# A helical minibinder against an ADF-H domain-containing protein

Target, an ADF-H domain-containing protein from Opisthokonta: MVRKLPSPPLPAIGRVPPVSSESPLTASESRLYTFSQETKDHLRKFRLGTSRSNDPQAVIYYIDKNTHEIKQDDDKVVYKSLEEIGDDLPDHSPRFVLLSYPLTLPSGRLSVPYVLIYYLPITCNNEIRMLYAGAKELMRNTSEVGRVIDIQEAEDLEEIPSKLGSAA

Starting design, a 70-residue minibinder: GLAAELRETYRAFRRAVERAEDEQFERVLRVQKIQFRTAMESGDPRLLRLLIAILRQLIGLVEEAIRARQ

A model of the two together, with the target as the first chain:
Amino acid sequence: MVRKLPSPPLPAIGRVPPVSSESPLTASESRLYTFSQETKDHLRKFRLGTSRSNDPQAVIYYIDKNTHEIKQDDDKVVYKSLEEIGDDLPDHSPRFVLLSYPLTLPSGRLSVPYVLIYYLPITCNNEIRMLYAGAKELMRNTSEVGRVIDIQEAEDLEEIPSKLGSAA
Amino acid sequence: GLAAELRETYRAFRRAVERAEDEQFERVLRVQKIQFRTAMESGDPRLLRLLIAILRQLIGLVEEAIRARQ
């Protein structure tokens, strides 16, 4: 009797198969951090939707300390200004902020940078600091941002427009 | 124990970053060196286990990036 090891189902046509939850983990397919399908769908919808807008838009993601799931708060707020983002950044806990920020370059051209703001307050504890630092590259890859900007306090958001090129 | 495992995993991560020859991963390595020293100095098994898991995931991301470049 020949026994084969179980293997994940293959996708239908012409694509690299997605990682299934039953596959052996490779390092690139780590289970330390997870995204629900709802979260993956929301990331895609947000990224595609912001490409057609002339207004700032942002969403805030966090890592569940116990499950290591990366997700949005339940109210799923879409922020419309840097001030609104700053009001909701907690003082002692890190966050990932996905930001679409339309701006006019010195040339007069409109630019809509799509960036990740990595908020890591100095006051967070070592365990949470390690957890977010470990997820940073995964979050960059999964969100498909062009740039990551590190901040340590909500007031650092005031510098974002100049970093994105609206003022030097 | 956990400390020896962390040390081995950290060194594996450093070697992967060296092979990648990528400034972004070099910046990640600098951050993880600080975390490695913090965890080792603390001796806290929770931090040691967490950092081992983090470094294993990061090794995978680096190796995936190396493969994608070829």

The site was a helical stretch of the target, from Asn126 to Asn141, and a neighbouring loop carrying Leu32 and Tyr33. Met130, Ala133, Gly134 and Leu138 gave it a nonpolar middle, with Glu127 at one end and Glu137 and Arg140 at the other. All structures and outcomes described here were predicted by computation, and none was measured.

The starting binder used its second and third helices. On helix 2, Gln24 and Val28 met target Glu137, while Gln35 and Thr38 rested on target Met130. Helix 3 laid Arg46, Leu47, Ala53, Ile54, Gln57 and Leu61 along the site. Each variant was made from the best design so far, called the parent sequence.

## The nonpolar middle

The first variant combined Arg46 to Val, Leu47 to Phe and Ile54 to Met, and predicted binding was far weaker. In the parent sequence, Arg46 formed a salt bridge with target Glu127, Leu47 lay against target Glu127 and Met130, and Ile54 sat among target Leu32, Met130 and Gly134. The variant could not be placed reliably. Valine cannot make that salt bridge, but any of the three changes might have been responsible.

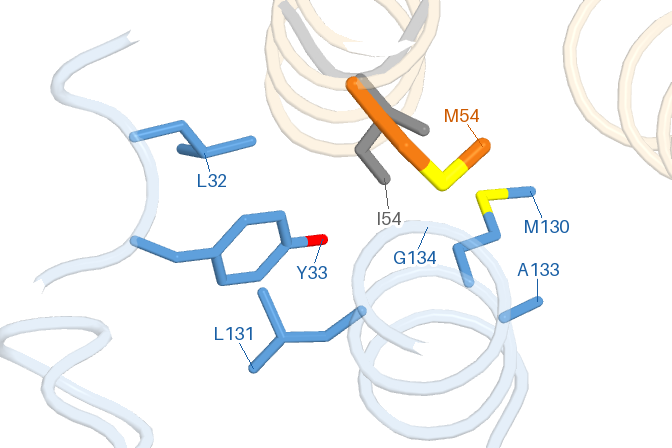
Binder Ile54 to Met near target Leu32, Met130 and Gly134, with the old side chain gray, the new one orange and target residues blue. Only one of the repeated predictions is pictured each time, with dashes for its possible hydrogen bonds; the text follows the consensus of the predictions, so the two can differ.

Gln35 to Arg with Ile54 to Leu was also predicted to weaken binding severely. Both original residues touched target Met130, and no dependable complex emerged without them. Leucine branches differently from isoleucine, and arginine brings a long, charged chain to a nonpolar patch, so either could have spoiled the fit.

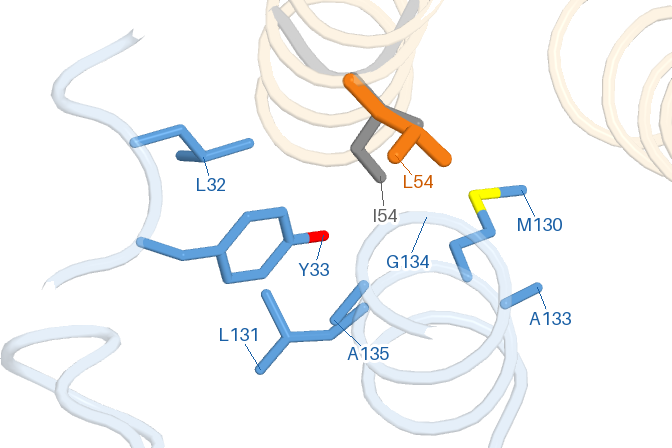
Binder Ile54 to Leu among target Leu32, Met130 and Gly134.

A variant carrying Leu47 to Ile, Leu50 to Arg and Ile54 to Trp underperformed badly in silico. Binder Leu47 and Ile54 had flanked target Met130, with Leu50 grazing it between them. The binder now lay in a different position, where none of the new side chains held a consistent contact. Probably the original face could not accommodate the added bulk and charge.

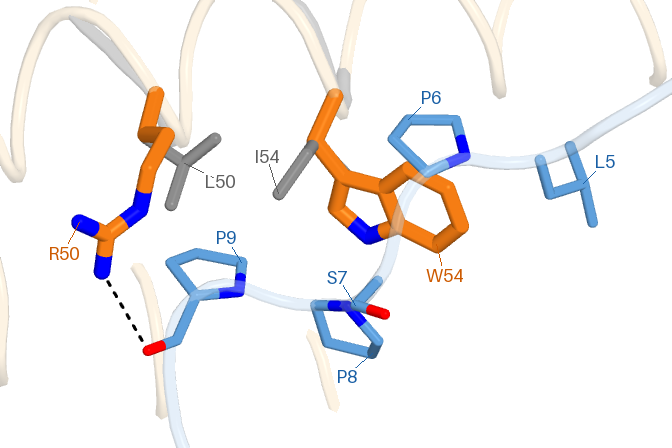
Binder Ile54 to Trp and Leu50 to Arg, with target residues Leu5 through Pro9.

With Gln35 to Val and Ile59 to Tyr, predicted affinity was much lower. Binder Gln35 had leaned on target Met130, whereas Ile59 only brushed target Ala27. Valine is a poor helix former, which may have mattered, but there was no trustworthy structure to show the cause.

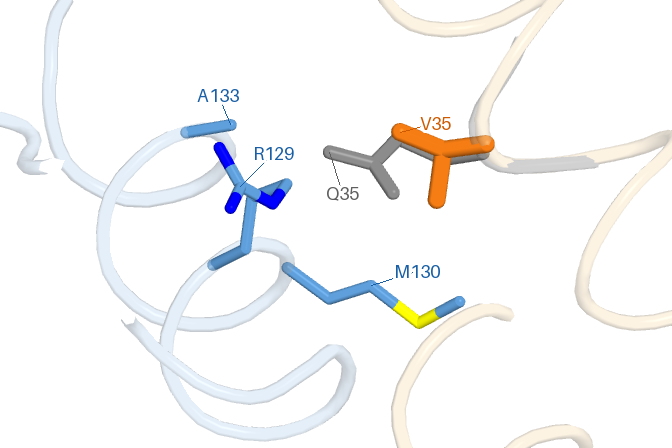
Binder Gln35 to Val beside target Arg129, Met130 and Ala133.

## Along the target helix

Gln24 to Asp, Leu29 to Tyr and Leu61 to Met together were predicted to improve binding, and this variant became the parent sequence. Position 24 traded a hydrogen bond with target Glu137 for a salt bridge with target Arg140. Binder Met61 covered target Glu137 and Leu138 as leucine had, and position 29 made no lasting contact in either form.

The binder also shifted. Its Thr38 left target Met130, Leu50 settled against that methionine, Leu47 reached target Asn126, and Gln32 gained a hydrogen bond to the backbone of target Ala133. The benefit may have come from this reseating as much as from any one side chain.

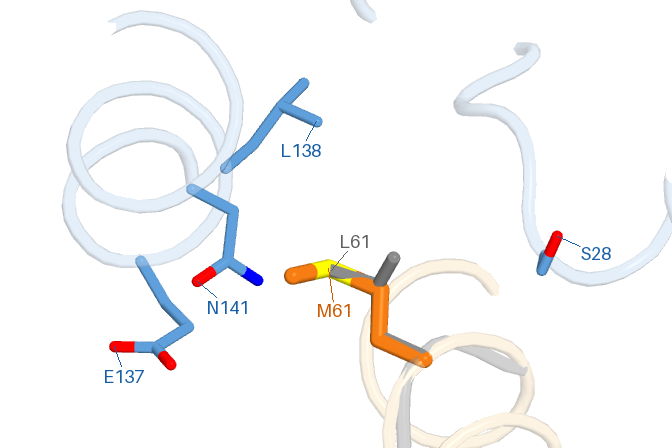
Binder Leu61 to Met near target Glu137, Leu138 and Asn141.

Next came Gln32 to Tyr, Ala68 to Ser and Arg69 to Gln, which made predicted binding far weaker. The binder's placement became uncertain. Its residues 68 and 69 had not engaged the target, so the likeliest cause was replacing Gln32, and its bond to the target Ala133 backbone, with a bulky ring.

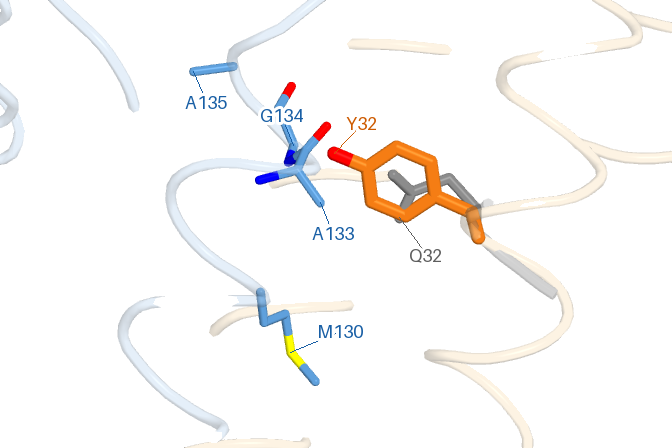
Binder Gln32 to Tyr beside target Met130, Ala133 and Gly134.

Predicted affinity also fell steeply with Ala20 to Trp and Gln35 to Arg. Binder Ala20, on helix 1, had no regular partner, while Gln35 lay over target Met130 and Ala133. No convincing complex was found. Both variants containing Arg35 had now behaved this way, which cast suspicion on the arginine, although it was never tested alone.

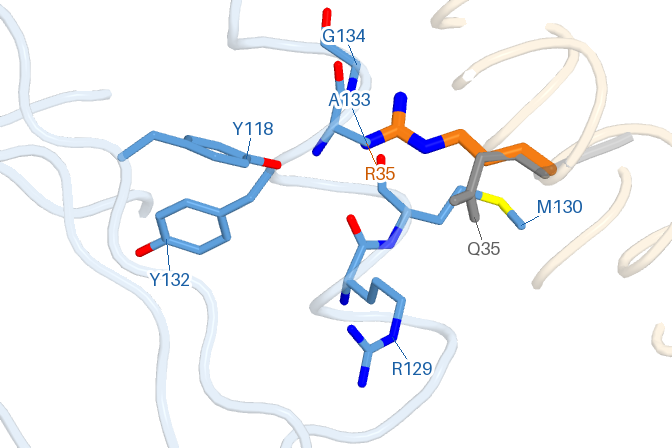
Binder Gln35 to Arg near target Arg129, Met130 and Ala133.

The variant with Gln35 to Ser and Arg67 to His outperformed the parent sequence in silico, and both substitutions were carried forward. Serine only skimmed target Met130 and Ala133, while His67, near the end of helix 3, reached target Leu10 where arginine had held nothing. As the binder moved, Leu50 lost contact with target Met130 and Leu131, and Ile54 with target Met130. The histidine contact or the smaller residue at 35 may have helped, but the contacts did not readily explain the gain.

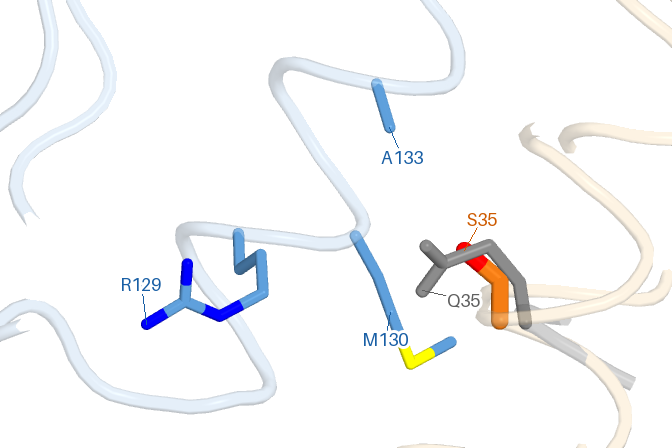
Binder Gln35 to Ser beside target Arg129, Met130 and Ala133.

## The charged ends

Arg46 to Glu, Leu47 to Tyr and Gly60 to Ser were predicted to impair binding greatly. Binder Arg46 and Leu47 had both met target Glu127, while Gly60 had no stable contact. The variant found no well-defined position. Turning a salt bridge into a pair of repelling carboxylates was a plausible cause, though the tyrosine could have contributed.

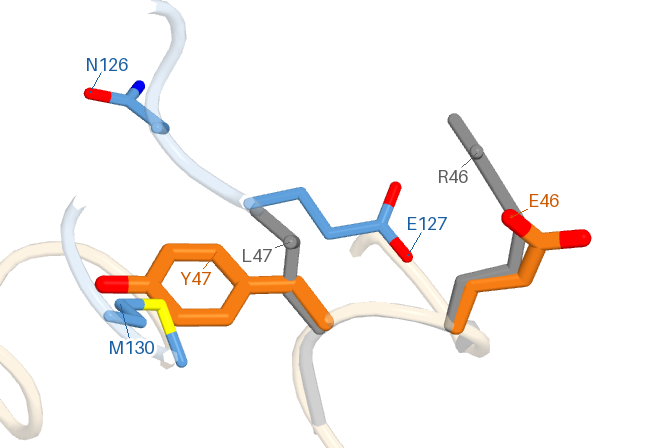
Binder Leu47 to Tyr and Arg46 to Glu, with target Asn126, Glu127 and Met130.

At the other end, Asp24 to Arg with Met61 to Ile gave lower predicted affinity. Aspartate had paired with target Arg140 while lying near the like charge of target Glu137. Arginine reversed the problem, pairing with Glu137 and pressing against Arg140, and added a hydrogen bond to target Asn141. Binder Ile61 kept methionine's partners. Despite new contacts from binder Ser35 and Gln57, the shifted complex lacked the bond from Gln32 to target Ala133, which may have mattered more.

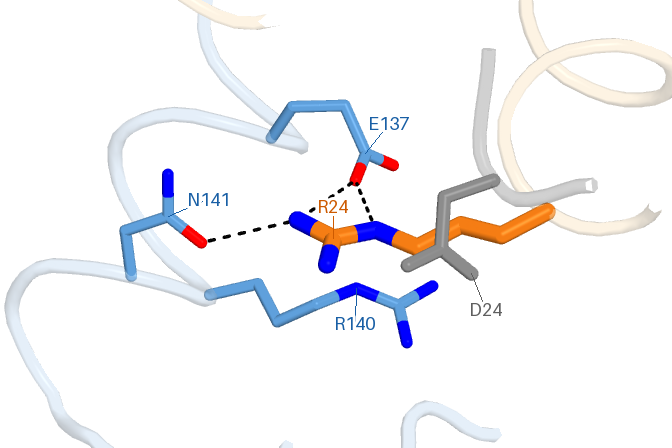
Binder Asp24 to Arg among target Glu137, Arg140 and Asn141.

Predicted binding was likewise weaker for Asp24 to Glu, Glu41 to Ala and Met61 to Leu. Glutamate stayed near target Glu137 without the compensating bridge to Arg140. Binder Leu61 still touched target Glu137 and Leu138, and position 41 remained unengaged. A shift added some packing, but cost the hydrogen bonds from Gln32 and Gln57 to the backbone of target Ala133 and Tyr33. Those losses and the unrelieved repulsion could account for the result.

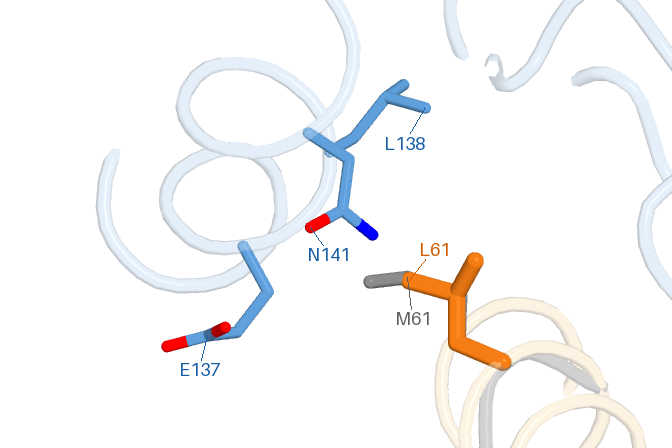
Binder Met61 to Leu near target Glu137, Leu138 and Asn141.

Asp24 to Gln with Ile34 to Pro was predicted to strengthen binding, giving a new parent sequence. The restored glutamine hydrogen-bonded to target Glu137 and lay against Arg140, and a neutral amide can sit between opposite charges without repelling either. Binder Val31 gained contact with target Ala133, as did Ser35 and Leu50 with target Met130. Position 34 had no steady partner before or after, but proline can bend a helix, so glutamine could not take sole credit.

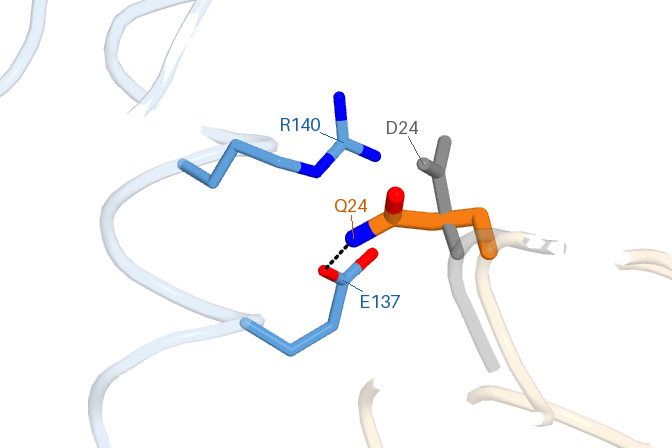
Binder Asp24 to Gln beside target Glu137 and Arg140.

## Around target Met130 and Gly134

Leu58 to Lys and Glu64 to Asn lowered predicted affinity sharply. Leucine had only grazed target Gly134, whereas lysine lay against it and hydrogen-bonded to its backbone. Position 64 held no contact in either form. The binder shifted, bringing its Arg27 near target Glu137 and Arg140, while Gln24 lost its hydrogen bond and Met61 its contact with that glutamate. The new bond probably did not repay the cost of putting a charge in the nonpolar middle.

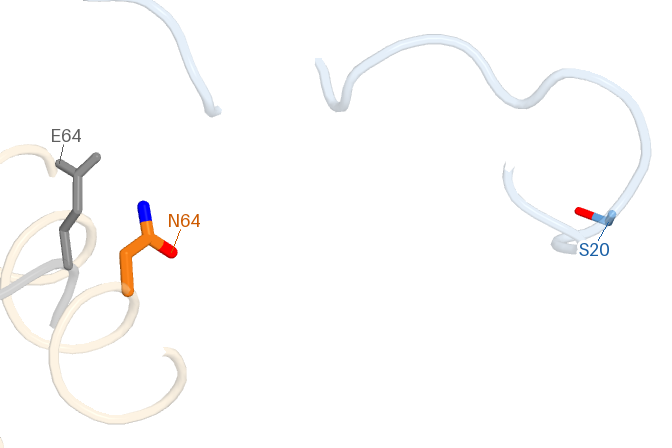
Binder Glu64 to Asn, with target Ser20.

The combination of Gln32 to Ile, Leu50 to Tyr and Gly60 to Ser underperformed by a wide margin in silico. The binder docked differently. Its Ile32, unable to make glutamine's hydrogen bond, touched target Leu32, and Ser60 remained unengaged. Where Leu50 had met target Leu32 and Met130, tyrosine reached target Leu25, Ser30, Leu32 and Leu138 and bonded to the Gly134 backbone. One well-connected residue apparently could not replace the earlier arrangement.

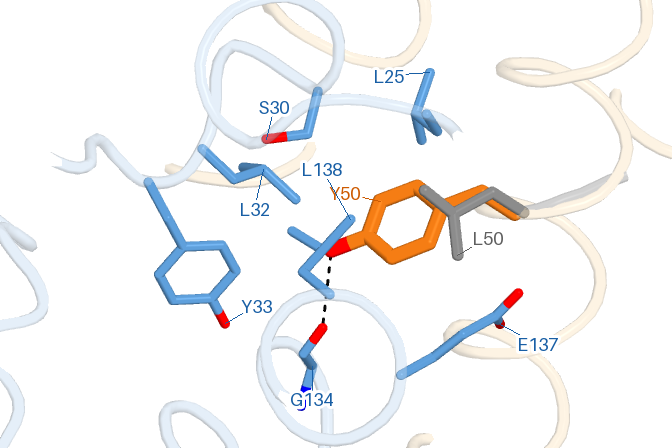
Binder Leu50 to Tyr among target Leu25, Ser30, Leu32, Gly134 and Leu138.

Glu8 to Lys with Leu47 to Phe left predicted binding about the same, and the parent sequence was retained. Position 8 did not engage the target. With some movement of the binder, phenylalanine kept leucine's contacts with target Glu127 and Met130 and added Asn126. This tolerance suggested that the first variant had suffered more from its changes at 46 and 54, although the background differed.

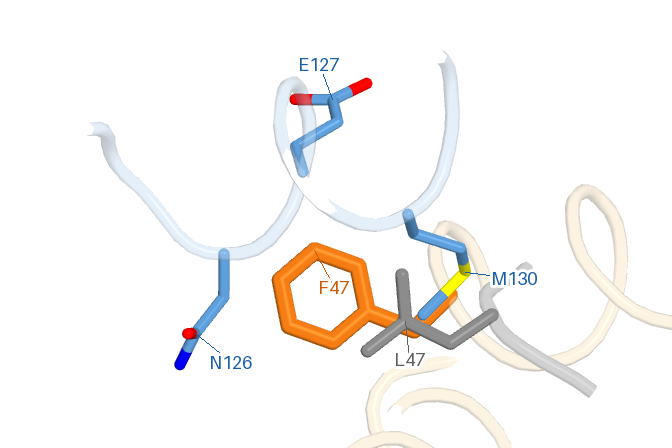
Binder Leu47 to Phe beside target Asn126, Glu127 and Met130.

With Gln32 to Asn and Arg46 to Asn, predicted binding was much weaker. The shorter amide at 32 touched target Ala133 without bonding to its backbone, and the salt bridge to target Glu127 disappeared. The binder slid, gaining hydrogen bonds from Ser35 to target Asn126 and a contact from Phe25 to target Glu137, but losing interactions made by Gln24, Val28 and Val31. Removing two polar anchors together seemed to have put it out of register.

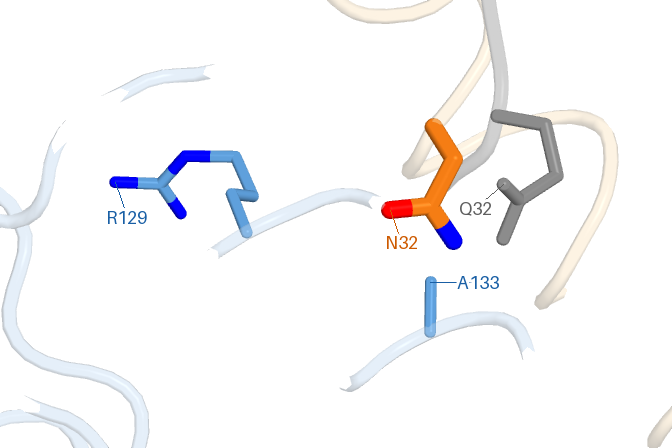
Binder Gln32 to Asn near target Arg129 and Ala133.

## The whole interface

The best design was the variant that introduced Asp24 to Gln and Ile34 to Pro: GLAAELRETYRAFRRAVERAEDEQFERVYRVQKPSFRTAMESGDPRLLRLLIAILRQLIGMVEEAIHARQ

Relative to the start, it carried Leu29 to Tyr, Ile34 to Pro, Gln35 to Ser, Leu61 to Met and Arg67 to His, with position 24 back at glutamine. Its predicted binding was far stronger than the starting design's, and its interface was modelled with confidence.

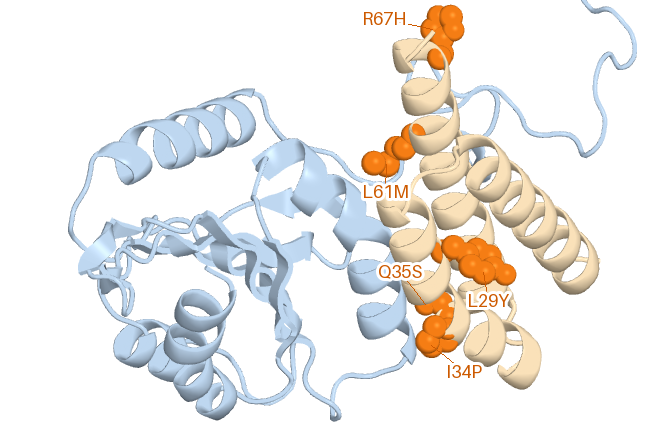
The final complex, with the target pale blue, the binder pale orange and side chains that differ from the start as orange spheres.

The predictions favored a nonpolar centre held in register by polar contacts. Binder Leu47, Leu50, Leu51 and Ile54 surrounded target Met130, Ala53 met target Leu32, and Val28, Val31 and Met61 extended the packing from target Ala133 to Leu138. Aliphatic side chains suited these positions, with phenylalanine tolerated at 47 and a small serine at 35. Around them, the predictions favored arginine at 46 opposite target Glu127, neutral glutamine at 24 between target Glu137 and Arg140, and glutamines at 32 and 57 that reached the target backbone.

Because substitutions always came in groups, the cautions rest on inference. The predictions argued against replacing binder Gln32, Arg46 or Ile54, against positive charges at 35, 50 or 58, and against changes that add contacts while displacing the hydrogen bonds to the target backbone.